# Designing a minibinder against LolD

The target is LolD, the ATP-binding protein of the bacterial lipoprotein-releasing system. The binding site consists mostly of loops, where leucines and prolines lie among polar and charged residues.

Target sequence: MITTKNLTKIYSAGTPVRALDALTLEVAAGSFVAITGPSGSGKSTLLNIIGTLDAPSSGQVWVDGVEVSTLRGDALADFRRARIGFVFQMFHLAPALTALENVMLPLLPYRRGLPFRLEERGAELLEMVDLHARMQHLPGQLSGGEQQRVAIARALINTPRIILADEPTGNLDSQAGAEIVALLRQLNLQRGVTILISTHNEALARAADRTIRLRDGRLV

The starting design is a 63-residue minibinder with two helices joined by a loop.

Starting sequence: MKDFSSLSKEELIELFKEYVEVIMEVMGYPYEENVDDNKYSKEELAGMVGYLDINFGELYERR

All structures and outcomes here are computed predictions, and none has been tested experimentally. Each step makes one mutation in the running best and compares the variant with it.

## Helix 2 beside the target's Met90 and His92

Step 1. How does E44G look for binding?

Result: Poor; predicted binding deteriorates. Glu44, in the binder's helix 2, rests against the target's Met90, and with glycine there the binder cannot be placed reliably. Losing that contact may be responsible, as may glycine's tendency to loosen a helix. Glu44 stays.

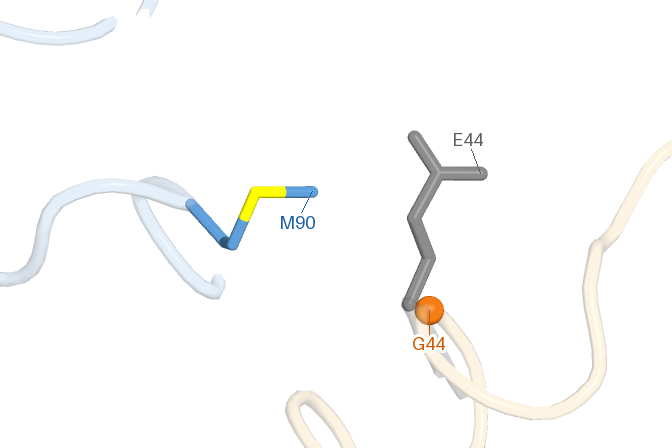
E44G beside the target's Met90, with the old side chain in gray, the new one in orange and target residues in blue. Dashes in these pictures mark polar contacts in a single prediction; the text counts only contacts that most of the models share.

Step 2. Is the G47L variant a poorer binder than the running best?

Result: Yes, it is predicted to be far poorer. The binder's Gly47, also in helix 2, only grazes the target's His92. Leucine yields no dependable bound structure, which suggests that the helix lies too close to the target for a bulky side chain. The mutation is dropped.

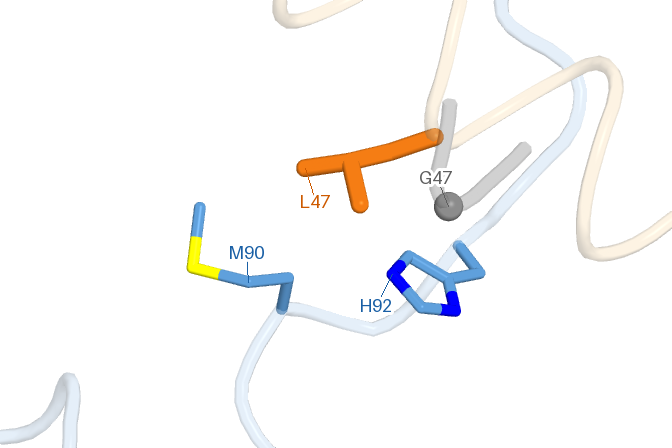
G47L with the target's Met90 and His92.

Step 3. Does G47D make the binder bind the target better?

Result: No, it is expected to bind far worse. Aspartate could in principle pair with the target's His92, yet glycine's light contact again gives way to an uncertain placement. Since hydrophobic and charged replacements both fare badly, lack of room is the likely cause. Gly47 stays.

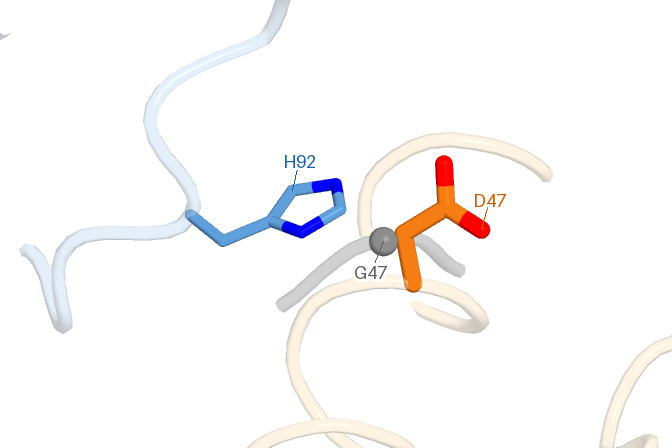
G47D next to the target's His92.

## The connecting loop and helix 1

Step 4. What verdict describes the predicted binding consequence of Y29F?

Result: None. Tyr29, in the binder's loop, brushes the target's Glu101 and Arg111. Phenylalanine lacks the hydroxyl and settles against the target's Leu108 instead, apparently a roughly even trade. The running best keeps Tyr29.

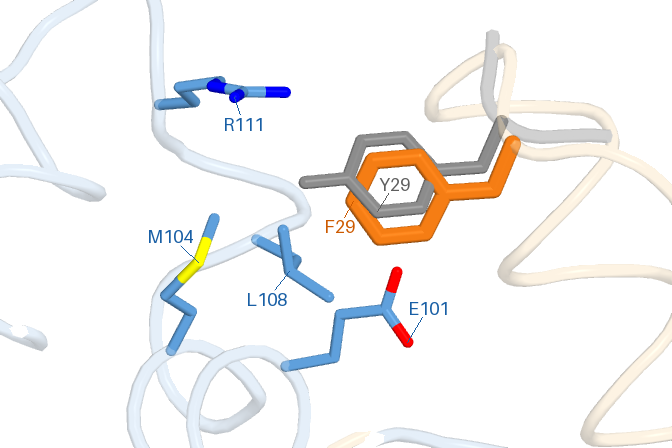
Y29F among the target's Glu101, Met104, Leu108 and Arg111.

Step 5. Is V35F a good or a bad idea for binding?

Result: Neither, really; modelled binding holds steady. In the binder's loop, Val35 just reaches the target's Pro95, while phenylalanine lies against it. Binder residues Leu52 and Phe56 gain contacts with the target's Leu105 and Leu108, respectively. However, binder Val26 leaves target Pro109, and binder Arg62 loses its salt bridge to target Asp74. These shifts may cancel out, and Val35 stays.

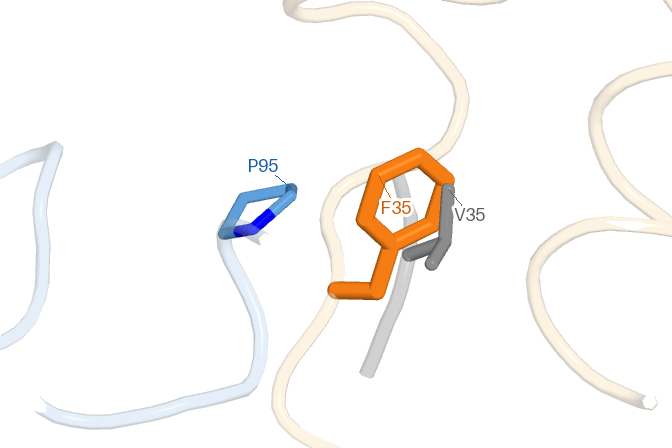
V35F beside the target's Pro95.

Step 6. How does I23V look for binding?

Result: Promising; predicted binding improves. Ile23, in the binder's helix 1, touches the target's Leu105 and Leu108, whereas valine touches Leu97 and Leu105. Binder Val26 shifts from target Pro109 to Leu108, and binder Val35 and Leu52 meet target Ala96 and Leu105, respectively. The smaller side chain may let its neighbors settle, outweighing the loss of binder Arg62's salt bridge to target Asp74. I23V is carried forward.

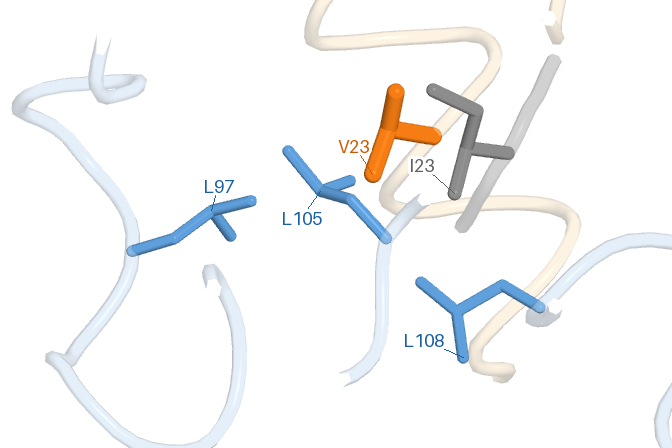
I23V with the target's Leu97, Leu105 and Leu108.

Step 7. Is the V26R variant a poorer binder than the running best?

Result: Yes, it is modelled as a poorer binder. Val26 in helix 1 rests on the target's Leu108, and arginine moves to Pro109. Binder Val23 trades target Leu105 for Leu108 and Pro109, while binder Met27 and Val35 lose target Glu101 and Ala96, respectively. Although the backbone of binder Ile54 gains a hydrogen bond to target Arg80, a long, charged side chain seems to unsettle this hydrophobic patch. Val26 stays.

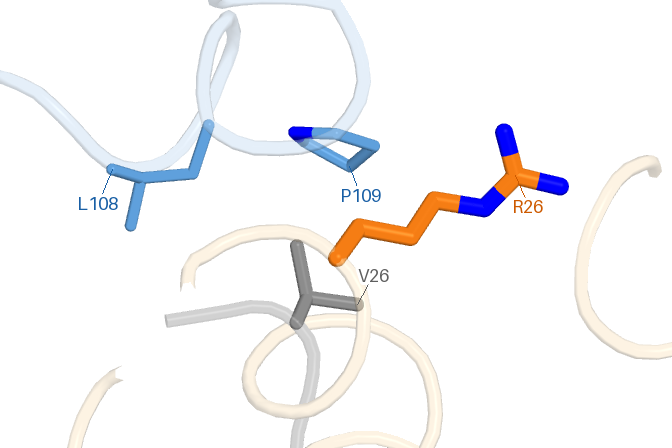
V26R near the target's Leu108 and Pro109.

## Both helices against the target's leucines

Step 8. Does I54L make the binder bind the target better?

Result: Yes, computed binding goes up. At this helix 2 position, both residues contact the target's Leu53, and the binder's Asn55 loses its packing against target Pro106. Leucine branches farther from the backbone and generally suits helices better, which may help, but the contacts do not explain the gain. I54L joins the running best.

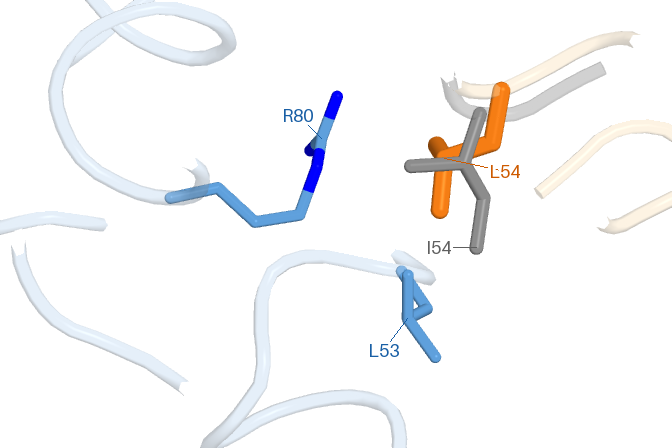
I54L with the target's Leu53 and Arg80.

Step 9. What effect is N55F expected to have on binding?

Result: None. Asn55 in helix 2 skims the target's Leu105, Pro106 and Pro109. Phenylalanine makes fuller contact with Pro106, but extra hydrophobic surface here appears to add little. Asn55 stays.

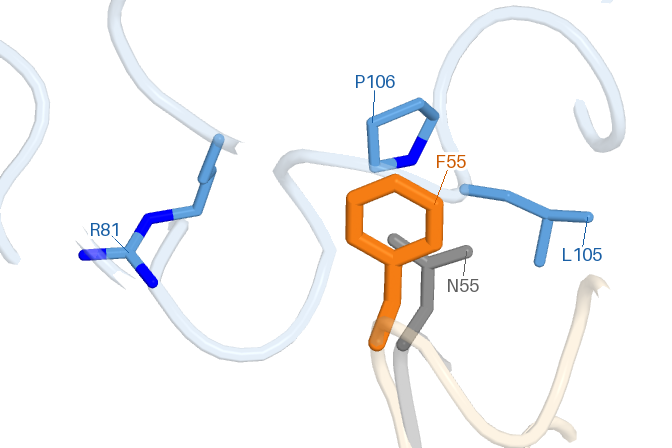
N55F among the target's Arg81, Leu105 and Pro106.

Step 10. Is V23I a good or a bad idea for binding?

Result: A bad idea; predicted binding drops. In the running best, Val23 contacts the target's Leu97. Restoring isoleucine adds target Leu105, and binder Lys39 gains a hydrogen bond to the backbone of target Gly140. These added contacts do not account for the decline, though the outcome agrees with step 6. Val23 stays.

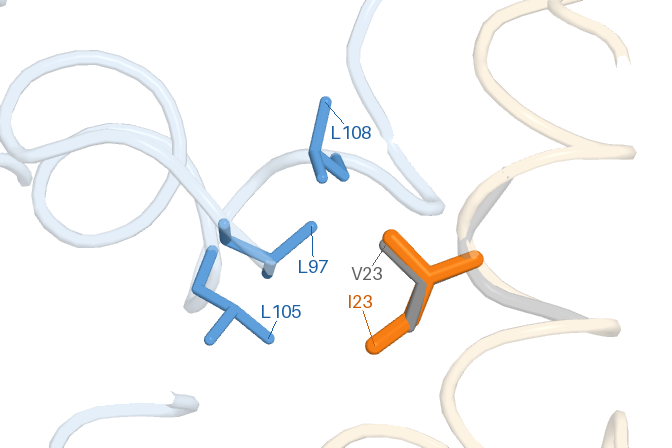
V23I with the target's Leu97, Leu105 and Leu108.

## Around the target's Pro95 and Glu101

Step 11. How does M48Q look for binding?

Result: Promising; modelled binding improves. Met48 in helix 2 lies against the target's Pro95, and glutamine keeps that contact while reaching His92. Binder Phe16 gains target Ala96, and binder Asn34 hydrogen-bonds to the Ala96 backbone and touches target Leu138. A polar side chain of similar length may suit the histidine's surroundings and help seat the binder's loop. M48Q is carried forward.

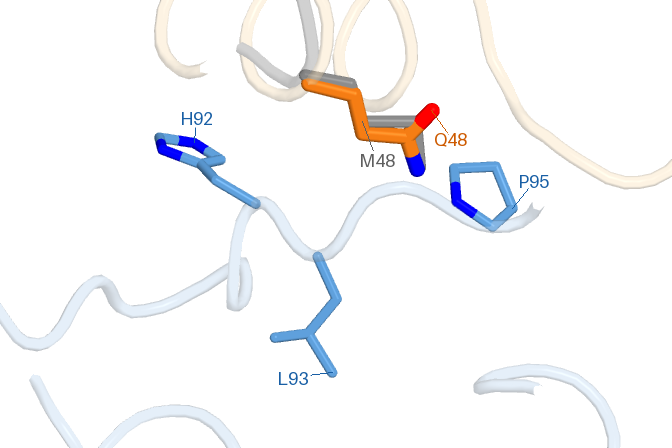
M48Q beside the target's His92, Leu93 and Pro95.

Step 12. Is the Y29K variant a poorer binder than the running best?

Result: No, it is predicted to be a better binder. By now, Tyr29 in the binder's loop forms a hydrogen bond with the target's Glu101, and lysine replaces this with a salt bridge. Uncharged phenylalanine made little difference in an earlier design, so the complementary charge probably supplies the benefit. Y29K is kept.

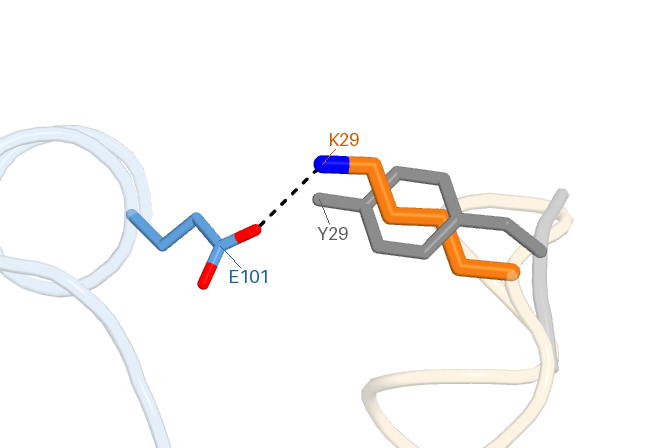
Y29K with the target's Glu101.

Step 13. Does M24L make the binder bind the target better?

Result: No, computed binding stays about the same. Met24 in helix 1 leans on the target's Leu97, which the shorter leucine scarcely reaches. This particular contact may therefore contribute little. Met24 stays.

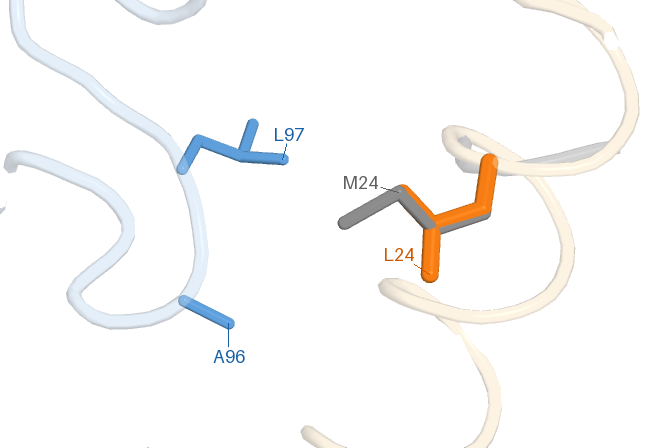
M24L near the target's Ala96 and Leu97.

Step 14. What verdict describes the predicted binding consequence of L52Y?

Result: Decline, and a large one. Leu52 in helix 2 sits against the target's Leu105, whereas tyrosine contacts Ala94. Binder Phe16 loses target Ala94 and Ala96, and binder Val23 loses target Leu105. The larger ring probably crowds these helix 1 residues away from their partners. Leu52 stays.

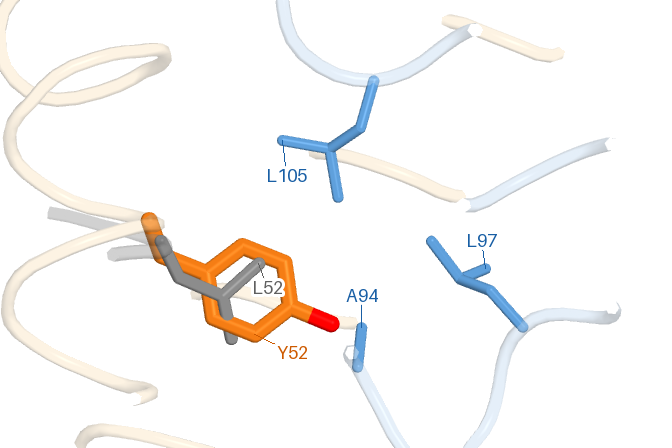
L52Y among the target's Ala94, Leu97 and Leu105.

Step 15. Is D37L a good or a bad idea for binding?

Result: A good idea; predicted affinity rises. Asp37, in the binder's loop, has no consistent contact with the target, while leucine rests on the target's Pro95. A hydrophobic side chain likely suits the nonpolar proline ring better than a carboxylate does. D37L is kept.

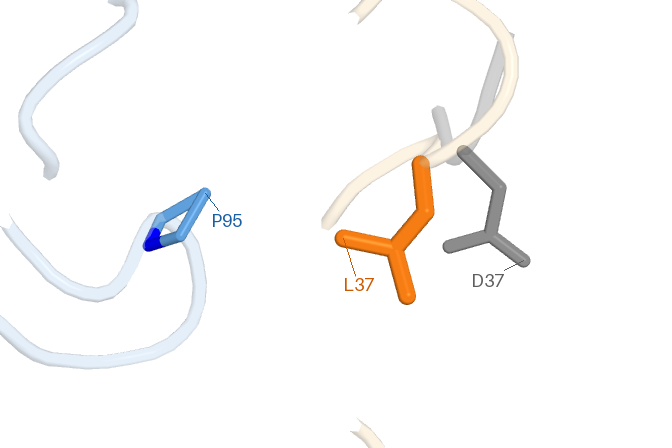
D37L beside the target's Pro95.

## The whole interface

The best design overall is I23V/Y29K/D37L/M48Q/I54L. It is predicted to bind far better than the starting design, and its interface is modelled with confidence.

Final sequence: MKDFSSLSKEELIELFKEYVEVVMEVMGKPYEENVDLNKYSKEELAGQVGYLDLNFGELYERR

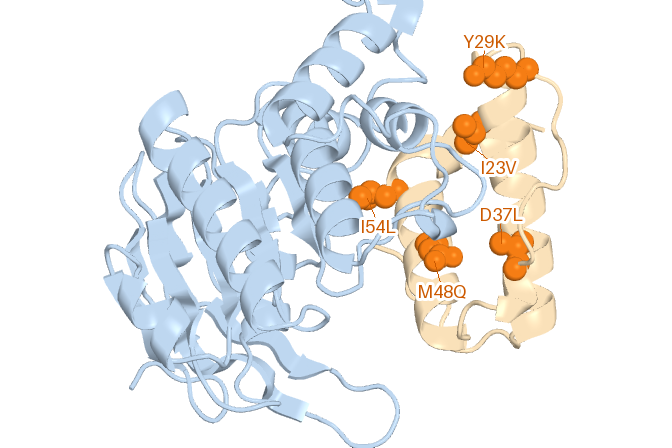
The final complex, with the target in pale blue, the binder in pale orange and the side chains that differ from the start as orange spheres.

The predictions favor a binder that covers two largely hydrophobic patches. Binder Phe16, Val20, Val35, Leu37 and Tyr40 surround the target's Ala94 to Ala96 stretch. Binder Val23, Val26, Met27, Leu52, Phe56 and Leu59 cover the target's Leu97, Leu105, Leu108 and Pro109. Binder Tyr51, never varied here, lies against the target's Phe88, His92 and Leu105 and hydrogen-bonds to Arg154.

On the binder, the predictions prefer moderately sized aliphatic side chains for packing: valine at 23 and 26, and leucine at 37, 52 and 54. They favor polar residues where a partner is close, with Gln48 beside the target's His92 and Lys29 opposite its Glu101. They argue against replacing Gly47 with leucine or aspartate, cutting Glu44 back to glycine, or placing isoleucine at 23, arginine at 26 or tyrosine at 52. Phenylalanine at 29, 35 or 55 brings no predicted gain, so a new contact alone is not enough reason to keep a mutation.